The target is small ribosomal subunit protein uS7 from Tremblaya princeps.

Target sequence: MARKCGAVKLRSCCDPLFEAPEVGRLVNLVMVSGKKTVAARIVYTALAMLSPDRRRSYELLMQALHNIKPSAEIRTRRMGGASYRVPAEICSKRRMSLALRWLKSAAMRRRERYAHVRLYNEILDALSRRGGAVRQRDEVHRLAHANRAFSHSRRG

Starting binder sequence: MDKAFKKLLDAFGSEEMNRTFGRFDKRLRRFIEKMKKNPEKKVSQKEKDEFHRLMENAVMKYFQ

This is the structural model for those sequences.
């Protein structure tokens, strides 16, 4: 019997500085080539630009992520040998994962000179319900809505 | 001074930000004060780069 199950500890998602899993996951997403210190500098500076108070900057980040989180997505289902695109509900863990991924991706597509400015401006835009991450969420919702109508037209 | 840079200076030059981060880098504090005295000043890219470097350093000192 292998002892791997008892010896393996799941990596904590909590960031030691903010003690919040969302911040730790964002740092991991921003990290390139294992350079966690560089990624942490980018994330922490962006959060400090939101507010000097850690609690308030975390609350602002969470509000921005809430504005990015999708409520539905398109899932491919196979019925009778054909593939159909149908709307599907998203569990809360996947909603947060998608929001974090879209925030990072949208920030990286921005043209500002400094990485922390790119992340900061994307968060600000998300707080105002704008920006690339929110547009990504809106597109996914548009597709889900369109396919809801087709799902009603189809037996399945 | 362009609008994006001025907005950032206003945010980071607030009394709350000075209490938290300004004490960790005197040059950052002086830079912000200089820019507030002359809001019509044209800011070079070299000056913008220095501001961002000072800001980053102050934040990292605060969080260490």
């Amino acid at each position: 019997m292998a002892r791997k199950c008892g010896a393996v500890k799941l990596r904590s998602c909590c960031d030691p500085l903010f003690e919040a899993p969302e911040v730790g996951r964002l740092v991991n997403l921003v990290m390139v080539s294992g350079k966690k210190t560089v990624a942490a500098r980018i994330v922490y500076t962006a959060l400090a630009m939101l507010s000097p108070d850690r609690r308030r900057s975390y609350e602002l980040l969470m509000q921005a992520l809430h504005n990015i989180k999708p409520s539905a997505e398109i899932r491919t289902r196979r019925m009778g040998g054909a593939s159909y695109r149908v709307p599907a509900e998203i569990c809360s863990k996947r909603r947060m994962s998608l929001a974090l991924r879209w925030l990072k991706s949208a920030a990286m597509r921005r043209r500002e000179r400094y990485a922390h400015v790119r992340l900061y401006n994307e968060i600000l835009d998300a707080l105002s319900r704008r920006g690339g991450a929110v547009r990504q969420r809106d597109e996914v919702h548009r597709l889900a809505h369109a396919n809801r109508a087709f799902s009603h037209s189809r037996r399945g | 001074m362009d609008k994006a840079f001025k907005k950032l200076l206003d945010a980071f030059g607030s009394e709350e930000m000075n209490r938290t981060f300004g004490r960790f880098d005197k040059r950052l504090r002086r830079f912000i004060e200089k820019m507030k005295k002359n809001p019509e000043k044209k800011v070079s890219q070299k000056e913008k780069d220095e501001f961002h470097r000072l800001m980053e350093n102050a934040v990292m000192k605060y969080f260490q």

All structures and binding effects described here were predicted by computer, not measured in an experiment.

## Variant 1: N57D

N57D, in the binder's fourth helix, was a probable improvement in binding. The asparagine had made no lasting contact, whereas the similarly sized but negatively charged aspartate formed a salt bridge with target R41. That pairing likely explained the gain, and the variant became the running best.

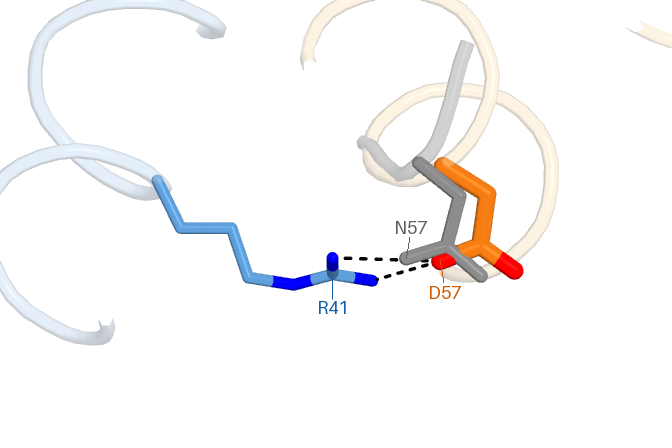
N57D beside target R41, with the old binder overlaid on the new pose, the old side chain gray, the new one orange and the target blue. Each close-up shows one of several predicted models, with close polar atoms joined by dashes; the text follows the consensus of the predictions, so the two can differ.

## Variant 2: D49E

Once D49E was made, the predicted interaction was severely undermined. On helix 4, D49 had formed a salt bridge with target R113 and hydrogen bonds with target Y114. Glutamate kept the charge, yet the binder could no longer be placed reliably, suggesting that side-chain length mattered too.

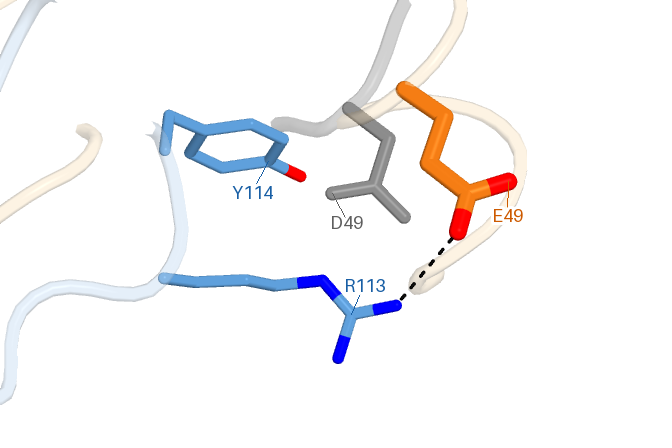
D49E with target R113 and Y114.

## Variant 3: M60I

With M60I on helix 4, the target was expected to be held more weakly. Methionine had rested against target R41 and Y44, while isoleucine touched A40 and R41. The shorter, branched side chain may have fitted this surface less well.

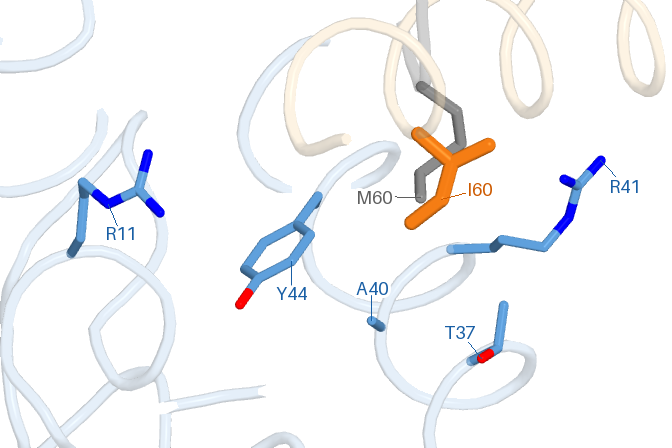
M60I among target T37, A40, R41 and Y44.

## Variant 4: E16M and H52M

After E16M and H52M, predicted affinity was far lower. E16, on helix 2, had touched target P52. H52, on helix 4, had lain against target Y114 and H116 and hydrogen-bonded to the latter, a role methionine is poorly equipped for. The binding position became uncertain, and neither mutation could be singled out.

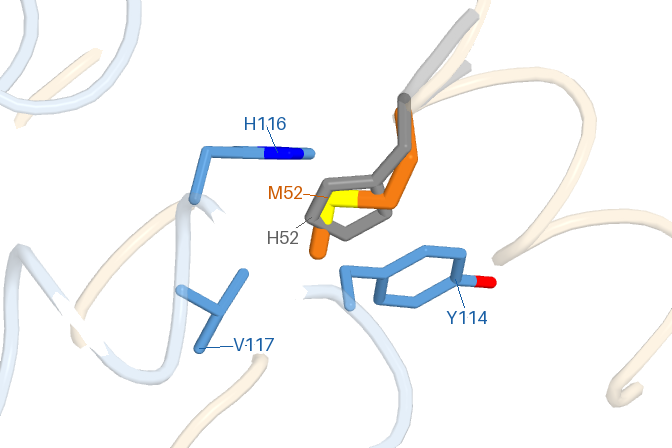
H52M near target Y114, H116 and V117.

## Variant 5: D49Q

Modeling suggested that D49Q cost the binder much of its affinity. Glutamine is longer than aspartate and lacks the charge for a salt bridge with target R113. No dependable arrangement emerged, again pointing to a need for a short acid here.

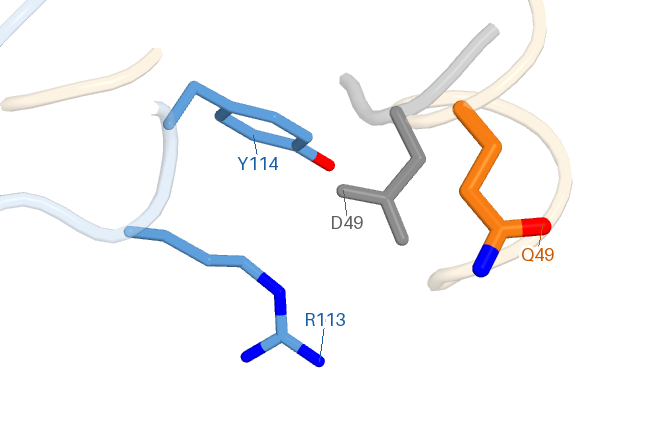
D49Q beside target R113 and Y114.

## Variant 6: E56Y and F63L

With E56Y and F63L, both on helix 4, the binder appeared in modeling to bind far less tightly. E56 had made a salt bridge with target R41 and a hydrogen bond with H116, while F63 had nestled against target F18, Y44 and R54. Losing a charge and an aromatic ring together left the complex uncertain and the cause unresolved.

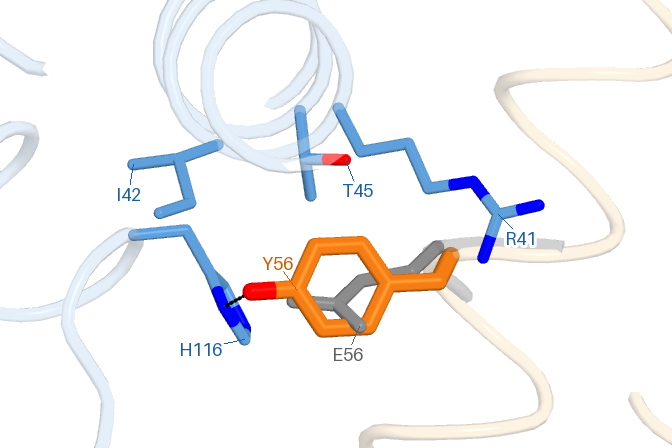
E56Y among target R41, I42, T45 and H116.

## Variant 7: A11L and M17A

A11L and M17A together were a probable gain in affinity. On helix 1, leucine reached target M49 and P52, where alanine had made no steady contact. On helix 2, residue 17 still touched target P52 despite shrinking. Extra hydrophobic contact was a plausible explanation, though neither mutation was tested alone. Both were carried forward.

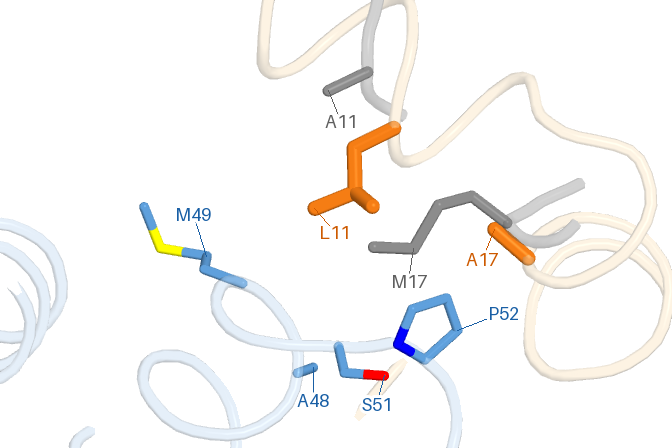
A11L and M17A near target A48, M49, S51 and P52.

## Variant 8: I32V

Once I32V was made, the predicted interaction stayed about as strong as in the running best. Neither side chain at this helix 3 position engaged the target, so trimming a methyl group apparently mattered little. The mutation was not kept.

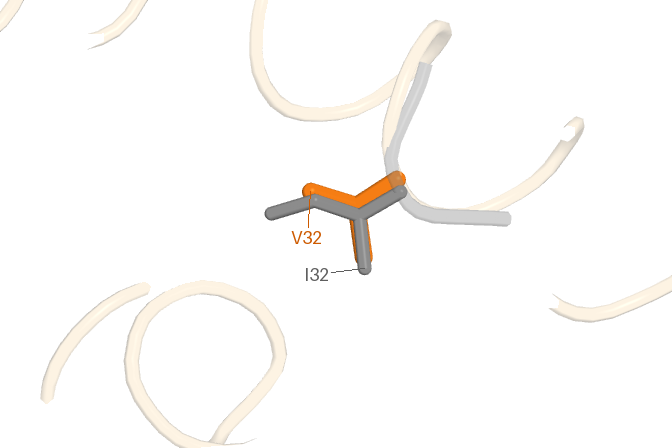
I32V, with no target residue close enough to draw.

## Variant 9: M60Q and F63N

With M60Q and F63N, the target was expected to be held far more weakly. The original helix 4 residues had together covered target F18, R41, Y44 and R54. Polar amides probably suited this partly aromatic surface poorly. The model could not settle on a binding position, and the two effects could not be separated.

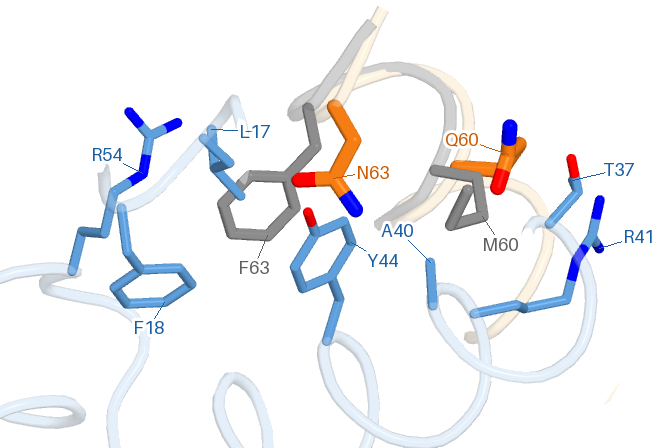
M60Q and F63N with target L17, F18, R41, Y44 and R54.

## Variant 10: D25N and K41R

After D25N and K41R, computed affinity was about the same. Both positions lay in binder loops and had no lasting contact with the target before or after. The running best was unchanged.

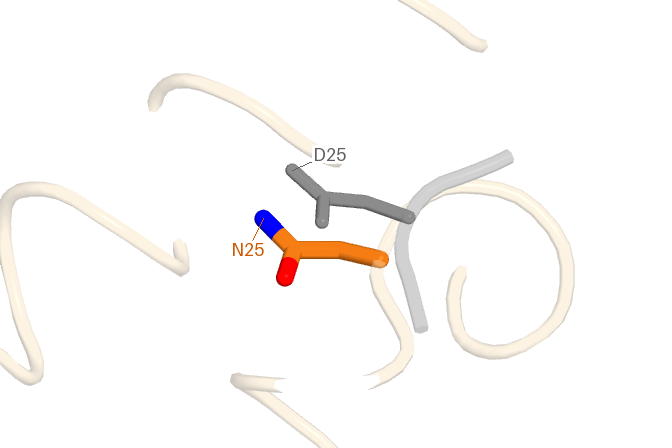
D25N, with no target residue near enough to show.

## Variant 11: E16Q and F63L

Modeling suggested that the binder retained its affinity upon E16Q and F63L. Glutamine still touched target P52 and removed a negative charge close to target D53. Leucine kept target Y44 and traded F18 and R54 for L17, while binder V59 lost touch with target A48.

The effects may have canceled or both been small, and the pair was not kept. Its tolerance of F63L cast suspicion on E56Y in variant 6, without isolating it.

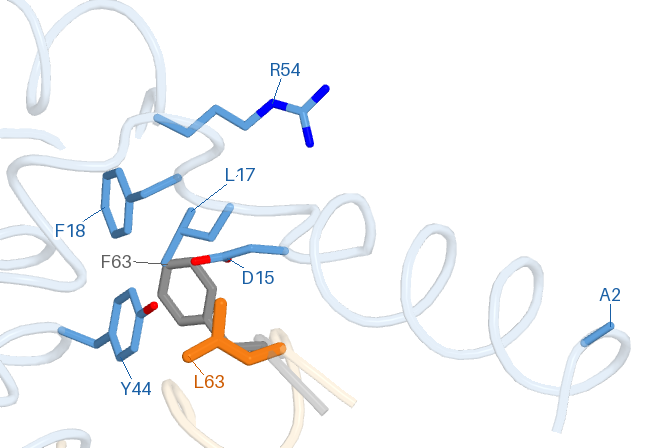
F63L among target L17, F18, Y44 and R54.

## Variant 12: V59R

With V59R, the binder's predicted grip on the target appeared far weaker. The small helix 4 valine had fitted against target Y44, T45 and A48. Arginine yielded no trustworthy complex, probably because a long, charged side chain could not be accommodated in that snug spot.

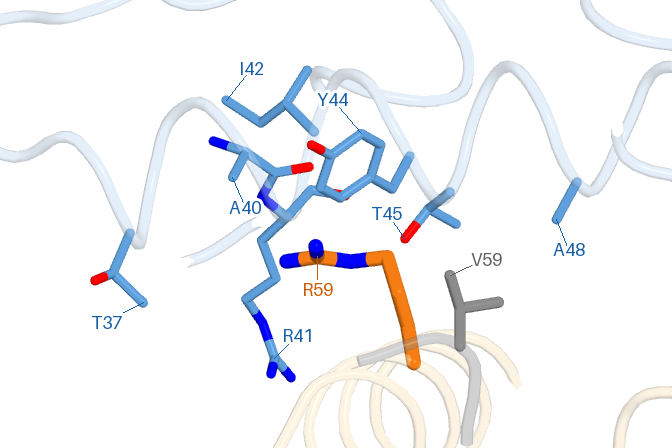
V59R overlaid on the earlier design's pose, near target R41, Y44, T45 and A48.

## Variant 13: D49F

D49F was a probable impairment to binding. Phenylalanine still lay against target Y114, but the hydrogen bonds to it and the salt bridge to R113 disappeared. Binder Q45 also lost its contacts with both residues. Ring contact seemed unable to replace the polar network.

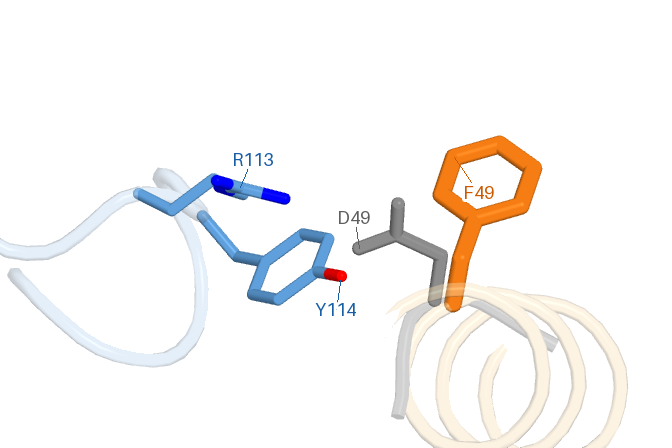
D49F next to target R113 and Y114.

## Variant 14: F21Y

Once F21Y was made on helix 2, the predicted interaction was strengthened. Tyrosine kept the contact with target A48 and gave up P52, with no hydrogen bond to the target from its new hydroxyl. Elsewhere, binder Y62 gained hydrogen bonds to target D15 and R54, while binder F63 left target F18. The benefit may therefore have been indirect. This became the running best.

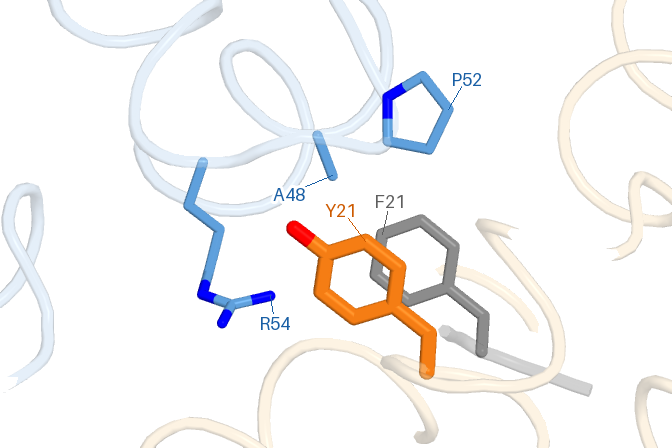
F21Y with target A48, P52 and R54.

## Variant 15: D49Q

With D49Q, now tried on the updated running best, the target was expected to be held more weakly. Glutamine only grazed target R113 and Y114, losing aspartate's salt bridge and hydrogen bonds. Binder Q45 lost its hydrogen bond to target Y114 too, and Y21 replaced Y62 in bonding to target R54. The drop was smaller than in variant 5, but again favored aspartate.

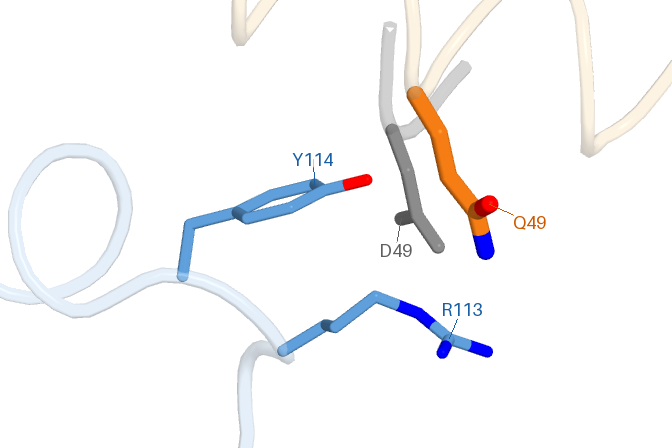
D49Q alongside target R113 and Y114.

## Variant 16: Q45E and H52Y

After Q45E and H52Y, both on helix 4, predicted affinity was much lower. Q45 had hydrogen-bonded to target Y114, and H52 to target H116. Glutamate lacks glutamine's hydrogen-bond donor and tyrosine is bulkier than histidine, so either could have disturbed this region. The model gave no reliable placement.

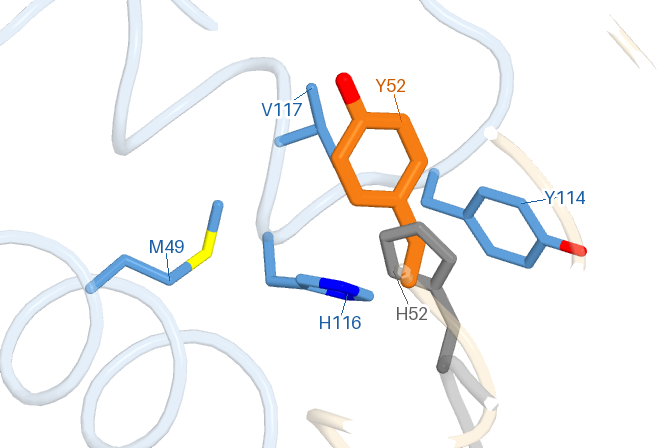
H52Y near target M49, Y114, H116 and V117.

## Variant 17: F24I and K61E

Modeling suggested that affinity held steady upon F24I and K61E. Residue 24, on helix 2, stayed out of contact, and the new glutamate on helix 4 merely brushed target R11. Binder T20 gained hydrogen bonds with target P52 and R54, while V59 lost target T45. These shifts brought no evident net benefit, and neither mutation was kept.

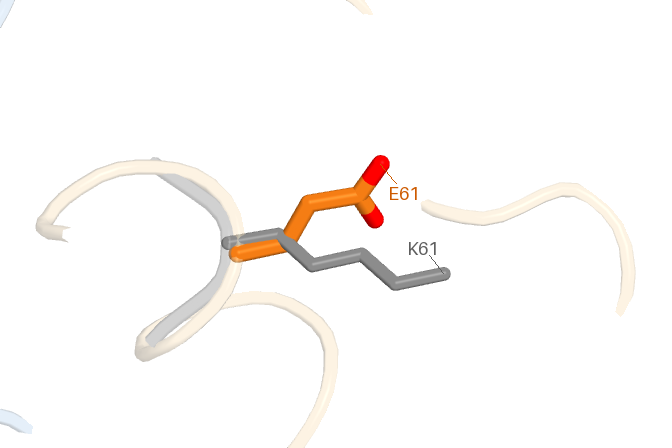
K61E, with no target residue within drawing range.

## Variant 18: D57E and Y62F

With D57E and Y62F on helix 4, the modeled binder appeared to bind less tightly. The longer acid lost the salt bridge to target R41, as did neighboring binder E56. Phenylalanine still touched target R54 but, lacking a hydroxyl, lost the hydrogen bonds to D15 and R54. Either mutation could have contributed.

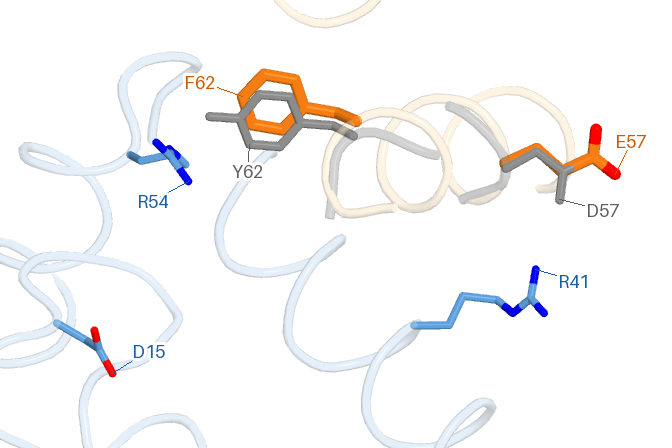
D57E and Y62F with target D15, R41 and R54.

## Variant 19: L8R and K48A

L8R and K48A were a probable setback for binding. On helix 1, arginine kept leucine's contact with target M49 and added V117. Residue 48, on helix 4, only skimmed target Y114 either way, and binder Y62 lost some contact with target D15. A charge beside hydrophobic residues may have been costly, but the contacts gave no clear explanation.

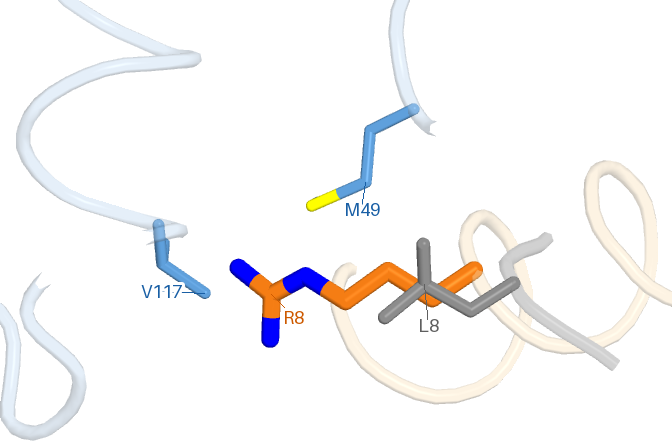
L8R near target M49 and V117.

## What the predictions favor

The best design overall was variant 14, carrying A11L, M17A, F21Y and N57D. Its predicted binding was far better than the starting design's, with a confidently modeled interface.

Final binder sequence: MDKAFKKLLDLFGSEEANRTYGRFDKRLRRFIEKMKKNPEKKVSQKEKDEFHRLMEDAVMKYFQ

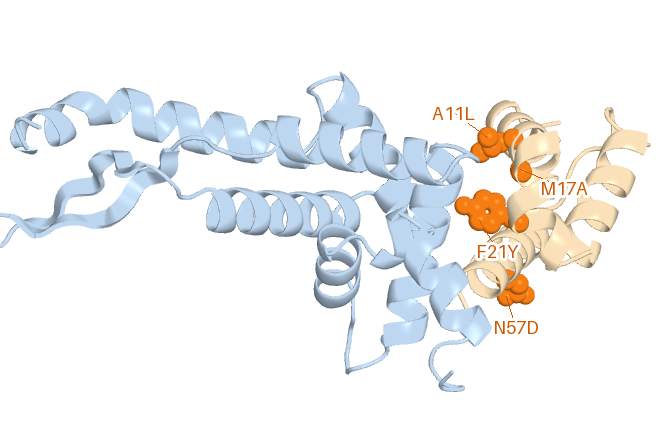
The final complex, with the target pale blue, the binder pale orange and the mutated side chains as orange spheres.

The predictions favor a binder whose fourth helix carries most of the interface. It needs a short acid, D49, facing target R113 and Y114, with Q45 and H52 hydrogen-bonding to target Y114 and H116. Acids at binder positions 56 and 57 complement target R41.

Further along, the models favor a small hydrophobic V59 against target Y44, T45 and A48, a flexible M60, and a hydrophobic residue at 63. The hydroxyl of binder Y62 suits target D15 and R54. From the first two helices, L8, L11, F12 and Y21 cover the nonpolar patch around target A48, M49 and P52.

The predictions argue against lengthening or neutralizing D49, putting arginine at 59 or isoleucine at 60, and making both 60 and 63 polar. Replacing H52 also looks risky, though it was only tried alongside other mutations. Changes away from the interface offered no predicted gain.